# Reshaping a minibinder against a DUF3768 protein

A tryptophan on one of the target's helices offers its broad indole ring to the binder, and it makes a good landmark for this site. The target is a DUF3768 domain-containing protein from Flavobacteriaceae, and the binder has 77 residues and three helices. All structures and binding effects described here come from a predictive model, not from experiments.

Target sequence: MNYNTKLLAEQNDMFRKHIGMLEADTIEVKGKYCMTQGVANLTNFQKLDTLIKLWEYNDFSVEEDVYNEHSFGRITLDENKQDILWKIDYFDTNYEYGSEDPSNLNITRRVLTVMLPSEY

Starting binder: SFASMSADEQLELIKKSAKTVKKKLTEKRAKGEDDAESQALRAQMDAIIAIVEGGMIPLKPDSPLGKALARAWGLEQ

Computed backbone of the complex, before any changes:
């Protein structure tokens, strides 16, 4: 298993698990949380189902290789079986270009986006 | 109070409350019931959602962030 991939997975898990917290910008893994129009249009129950599943998301394999950095996932809502995608992207501190070293928290900012499959 | 909690305590309270509300609403809808308790639970769920969504911003495709994400996703090829 790639050492850097495990570190990225831990950083990404920390970031994802703080979605919606008032003090999310005080954790060492910094970034933004975004929702697409399709997610914004979900019912309150569907949005709640999505957030709970994001907080509890653990559909990862320890044995998965380099690309198992916990930066992408698919949630299926209980209510209507709607699929929801989430993705973490790594940017520089200005959110303009990709990070040169995603695990280096000093130069990296994350964006977690929650979207419908049709919006990816 | 909620505001005096640490971030971890706020998250755990939100998760616990959300699981309780979701379970009760699922049970009520399965029974076809919509009563005062269901209305109070919906209001509670709305408050929880408002707290959580306060940390998410709408993605605007024509914004600088929207364009950066489109590049990252390969949509500007």
């Amino acid at each position: 298993m790639n050492y850097n991939t495990k570190l990225l997975a831990e950083q990404n898990d920390m970031f994802r698990k703080h979605i919606g917290m008032l003090e999310a910008d005080t954790i060492e893994v910094k970034g933004k949380y975004c929702m697409t129009q399709g997610v914004a249009n979900l019912t309150n129950f569907q949005k709640l189902d999505t957030l709970i599943k994001l907080w509890e998301y653990n559909d990862f394999s320890v044995e998965e290789d380099v690309y198992n950095e916990h930066s992408f996932g698919r949630i299926t809502l209980d209510e209507n079986k709607q699929d929801i995608l989430w993705k973490i992207d790594y940017f520089d501190t200005n959110y303009e270009y990709g990070s040169e070293d995603p695990s280096n928290l000093n130069i990296t900012r994350r964006v977690l986006t929650v979207m419908l499959p049709s919006e990816y | 109070s909620f505001a005096s909690m640490s971030a971890d305590e706020q998250l755990e309270l939100i998760k616990k409350s959300a699981k309780t509300v979701k379970k009760k609403l699922t049970e009520k809808r399965a029974k076809g019931e919509d009563d005062a308790e269901s209305q109070a639970l919906r209001a509670q769920m709305d408050a929880i959602i408002a707290i959580v969504e306060g940390g998410m911003i709408p993605l605007k495709p024509d914004s600088p962030l929207g364009k950066a994400l489109a590049r990252a996703w390969g949509l500007e090829q």

The binder's first two helices lie against the target helix carrying Phe45, Leu48 and Trp55. The following loop pairs with the target strand at Tyr33 and Met35, and helix 3 covers the sheet around Asp89 and Phe91. Each mutant is made from and compared with the reference, the best design so far.

## M56E+L65F+R71Y

Binder Met56, in the loop, rests against target Ile19, Tyr33 and Met35. In helix 3, Leu65 grazes the target and Arg71 hydrogen-bonds to the backbone of target Glu96. The mutant is predicted to bind much more weakly, and it has no reliable pose. Putting a carboxylate among hydrophobic groups is a plausible cause, though the three replacements cannot be separated.

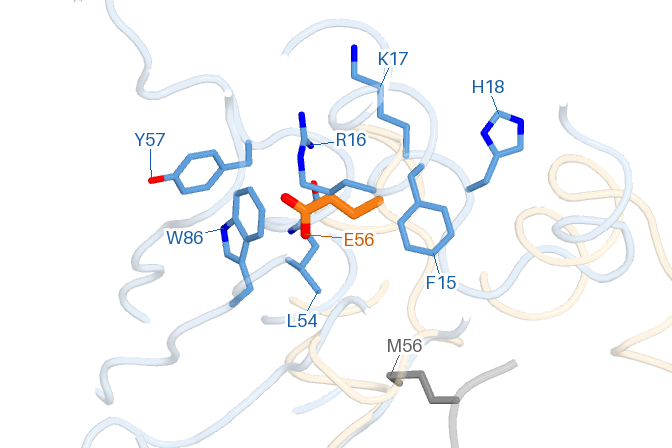
M56E laid onto the reference pose near target Lys17, His18 and Leu54, with the old side chain gray, the new one orange and target residues blue. In every panel, a dashed line is a polar contact in that particular model; the text counts only contacts that most of the models share.

## M56I

Here the same methionine alone becomes isoleucine. Predicted affinity falls sharply, again without a trustworthy pose. Hydrophobicity seems insufficient, and a side chain that branches close to the backbone may fit poorly beside target Tyr33 and Met35.

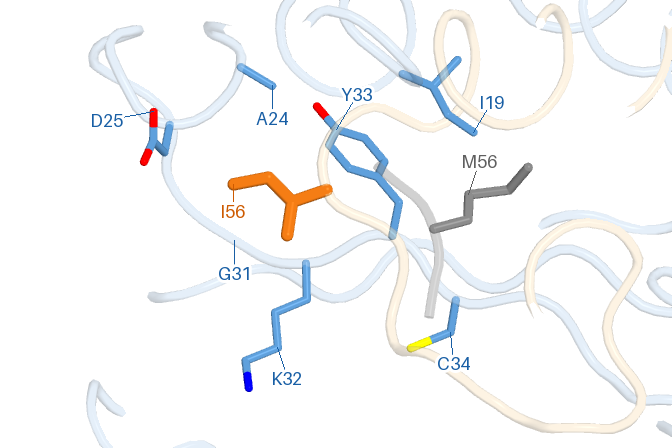
M56I laid onto the reference pose near target Ile19, Lys32 and Tyr33.

## A72G

Binder Ala72, in helix 3, brushes target Asp89 and Phe91. The glycine mutant is predicted to bind worse, and its placement is uncertain. Losing the methyl group may cost both a small contact and some helix stability.

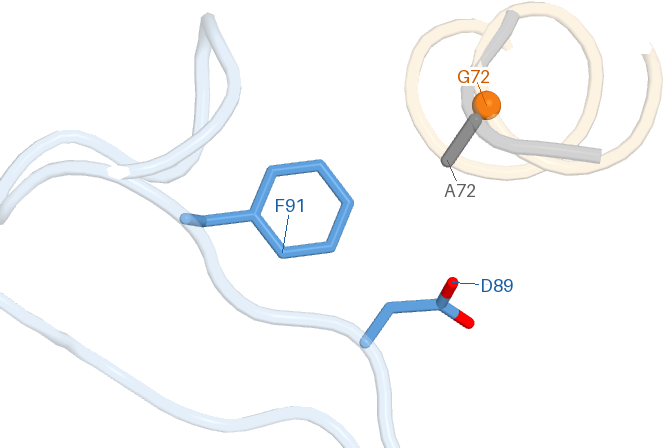
A72G with target Asp89 and Phe91.

## S1N+T26E+A72L

That alanine now becomes leucine, alongside replacements at binder Ser1, which has no lasting target contact, and Thr26, which skims target Phe45 from helix 1. Predicted affinity falls. Without a dependable pose, the loss cannot be traced to any one of them.

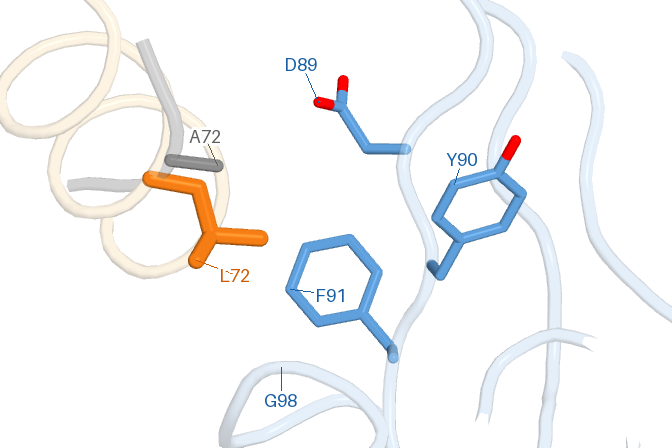
A72L with target Asp89, Phe91 and Gly98.

## R29A

Binder Arg29, in helix 1, lies against target Phe45 and forms a salt bridge with Glu79. With alanine, the design is predicted to bind more weakly. No clear pose emerges, but a methyl group is presumably too short for either interaction.

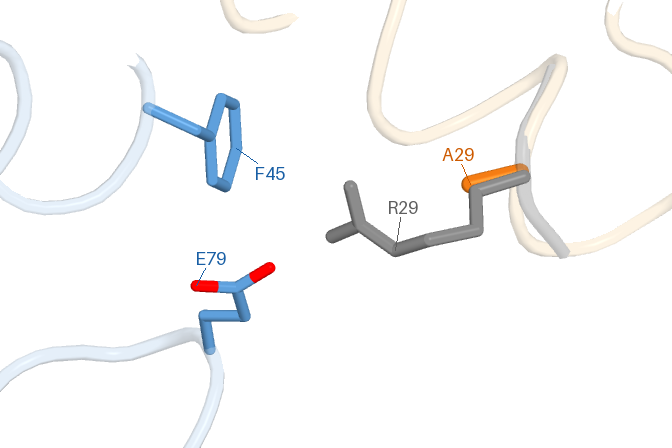
R29A laid onto the reference pose beside target Phe45 and Glu79.

## L69F

From helix 3, binder Leu69 nestles against target Asp89, Phe91 and Val111. The mutant is predicted to bind far worse and cannot be placed reliably. The larger, rigid ring probably crowds a space that suits leucine.

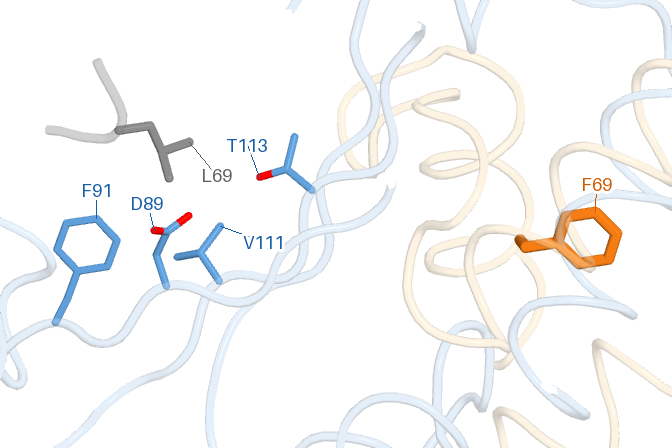
L69F laid onto the reference pose among target Asp89, Phe91, Val111 and Thr113.

## K15L+K22F+P58L

In helix 1, binder Lys15 lies on target Trp55, while binder Lys22 touches target Phe45 and pairs with Asp49 and Asp78. The binder's loop residue Pro58 just reaches target Met35. Predicted affinity drops steeply, leaving the pose unresolved. Losing the Lys22 salt bridges is a likely contributor, although this mutant does not isolate it.

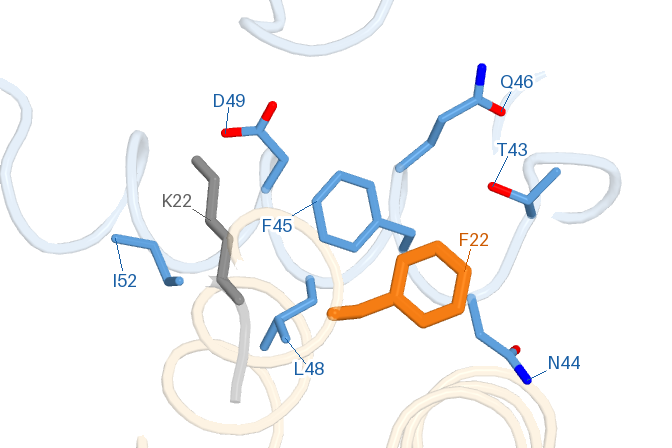
K22F laid onto the reference pose near target Phe45, Leu48, Asp49 and Ile52.

## A7V

Binder Ala7, early in helix 1, sits against target Glu23. The valine mutant is predicted to bind worse, with no settled pose. Extra bulk or valine's lower helix propensity could be responsible.

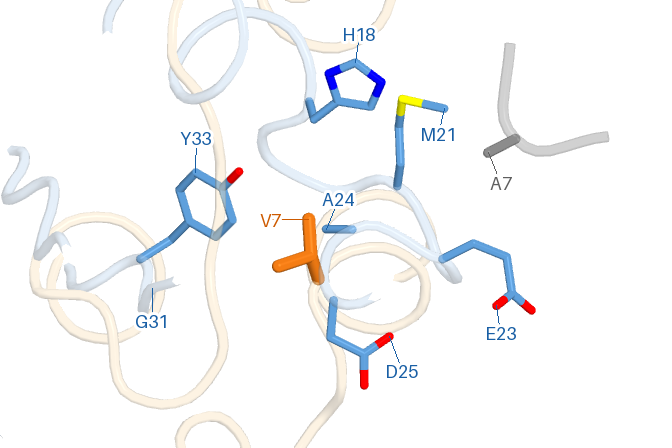
A7V laid onto the reference pose near target His18, Met21 and Glu23.

## A7R

Arginine at the same position brings a positive charge toward target Glu23. Predicted affinity falls, and there is no credible pose to show a salt bridge. Together with valine, this suggests that position 7 has little spare room.

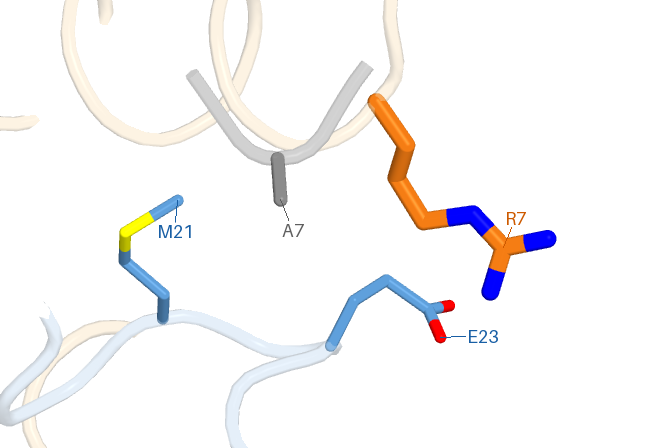
A7R laid onto the reference pose beside target Met21 and Glu23.

## R29K+L59M+W73L

Besides Arg29, this mutant replaces binder Leu59, which touches target Thr36 and shares a backbone hydrogen bond with Met35. It also replaces binder Trp73 in helix 3, which covers target Lys87, Thr113, Met115 and Tyr120 and hydrogen-bonds to Asp89. It is predicted to bind much more weakly, and its contacts cannot be read with confidence. Leucine's inability to hydrogen-bond with Asp89 may be part of the cost. The starting design remains the reference.

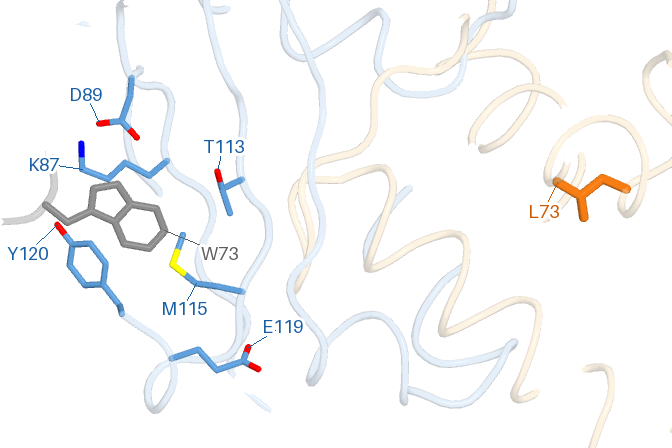
W73L laid onto the reference pose among target Lys87, Asp89, Thr113, Met115 and Tyr120.

## I14Y

Binder Ile14, in helix 1, leans on target Trp55. With tyrosine, the design is predicted to bind much more tightly, and it becomes the reference. Tyr14 reaches target Leu22, binder Leu11 gains target His18 and Gly20, and binder Asp8 hydrogen-bonds to that histidine. Some packing is lost elsewhere, including binder Val52 against target Trp55. The longer side chain appears to help seat helix 1 against the target's His18 to Leu22 stretch.

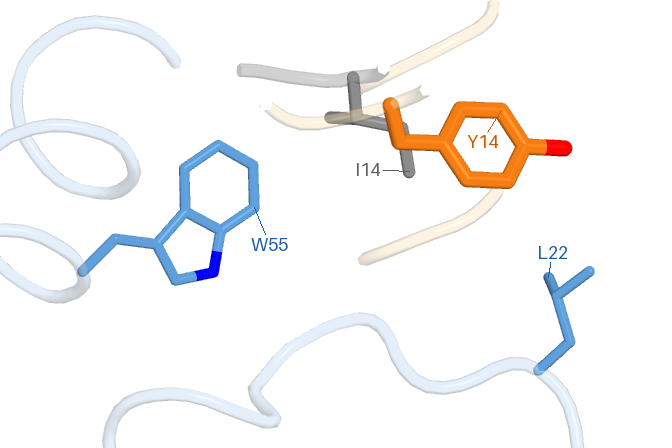
I14Y with target Leu22 and Trp55.

## A18L+L25E+I57N

In helix 1, binder Ala18 touches target Ile52 and Trp55, and binder Leu25 touches target Phe45. The binder's Ile57 rests on target Lys32 and pairs its backbone with Tyr33 and Met35. Predicted affinity falls. Asn57 keeps the pairing, Leu18 contacts Leu48 and Trp55, and Glu25 stays on Phe45. A charge against that ring, or added bulk between the helices, may account for the loss.

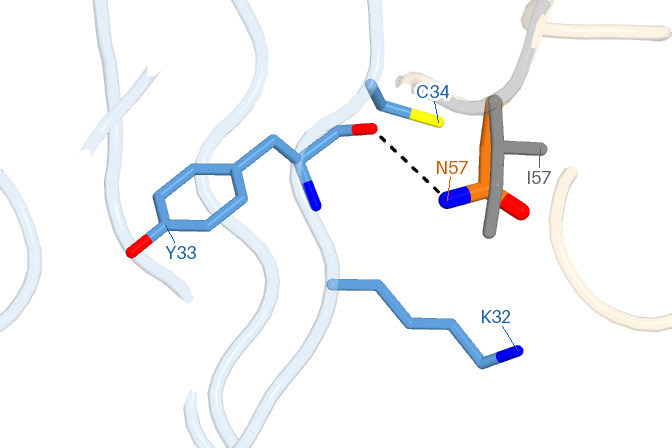
I57N with target Lys32, Tyr33 and Cys34.

## G55Q+A72L+W73R

Binder Gly55 ends helix 2 and grazes target Tyr33. In helix 3, Ala72 lightly meets the target sheet and Trp73 spreads across it. This mutant is predicted to bind better and is carried forward as the reference.

Gln55 lies against target Gly20 and hydrogen-bonds to the Met21 backbone. Leu72 fills in against target Asp89, Phe91 and Gly98. Arg73 forms a salt bridge with target Asp89 and a hydrogen bond with Thr113, despite the nearby positive charge of Lys87. Any of these could help, but none is isolated, and A72L also appears in an earlier losing combination.

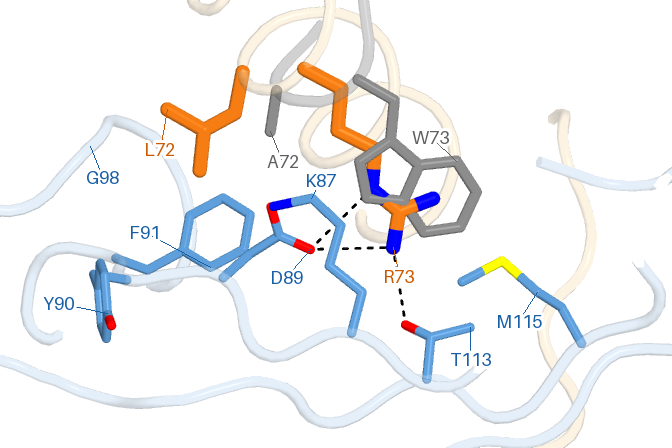
W73R and A72L with target Lys87, Asp89, Phe91, Gly98 and Thr113.

## Y14I+R29L+L72A

Two replacements restore starting residues, at binder Tyr14, now on target Gly20 and Trp55, and at binder Leu72 on the sheet. The third removes the arginine that meets target Phe45 and Glu79. Predicted affinity is essentially unchanged, so the reference stays.

Ile14 keeps Trp55, Ala72 keeps Phe91, and Leu29 keeps Phe45 without the salt bridge. Given the loss with R29A, packing may matter more than charge at position 29. The contacts do not explain why the tyrosine, so helpful earlier, can be given up in this combination.

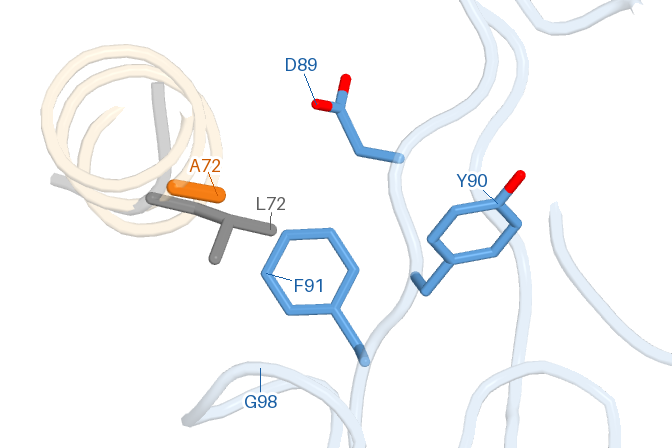
L72A with target Asp89, Phe91 and Gly98.

## V52F

Binder Val52, in helix 2, touches target Leu51. The mutant is predicted to bind about as well as the reference and is not kept. The ring retains Leu51 and adds target Ile19 and Met35, so there seems to be room, but the extra contact brings no evident gain.

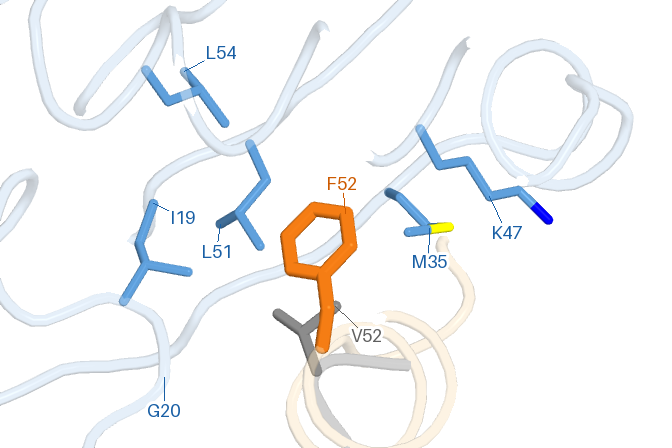
V52F with target Ile19, Met35 and Leu51.

## M56Y+R71N+L72R

Binder Met56 now lies along target Tyr33, Cys34 and Met35. In helix 3, Arg71 holds the backbone of target Glu96, and Leu72 covers target Asp89, Phe91 and Gly98. The mutant is predicted to bind more weakly. Tyr56 keeps the same partners, but Asn71 loses steady contact, Arg72 leaves Asp89, and binder Ile57 and Leu59 come away from target Cys34. The cost may be shared between the loop and helix 3.

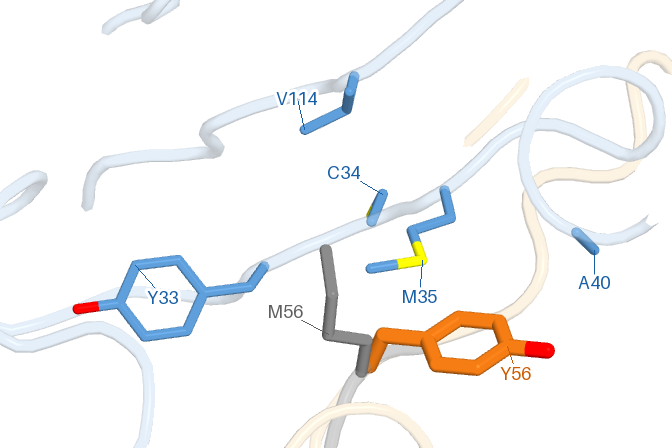
M56Y with target Tyr33, Cys34 and Met35.

## The resulting design

The best design overall is I14Y+G55Q+A72L+W73R. It is predicted to bind much more tightly than the start, with a confidently modelled interface.

Final sequence: SFASMSADEQLELYKKSAKTVKKKLTEKRAKGEDDAESQALRAQMDAIIAIVEGQMIPLKPDSPLGKALARLRGLEQ

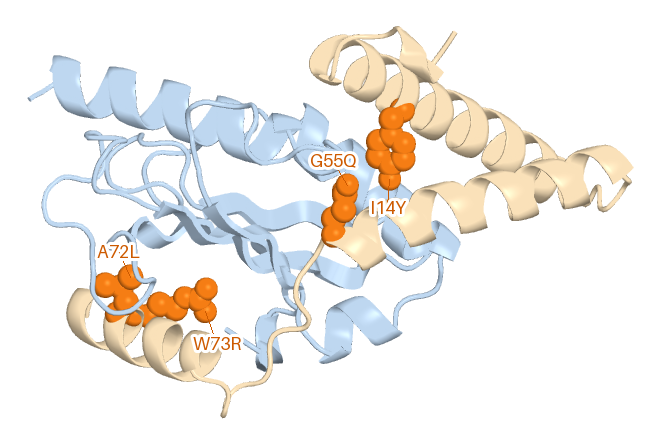
The whole final complex, with the target pale blue, the binder pale orange and side chains that differ from the start as orange spheres.

## What this target wants

Along binder helix 1, the predictions favor a small residue at position 7 and tyrosine at 14, near target Trp55 and the Gly20 loop. That tyrosine is the only isolated gain, though its value seems to depend on context. Target Phe45 appears to want aliphatic surface from binder positions 25 and 29, while binder Lys22 complements target Asp49 and Asp78.

In the binder loop, the favored arrangement keeps Met56 and the backbone pairing of positions 57 and 59 with the target strand. On helix 3, it keeps leucine at 69, arginine at 71 and a hydrogen-bond donor at 73 for target Asp89. Arg73 and Leu72 are favored as a set with Gln55.

The predictions argue against valine or arginine at binder position 7, alanine at 29, isoleucine at 56, phenylalanine at 69 and glycine at 72. Acidic side chains at 25 and 56 are also suspect, although they appear only in combinations.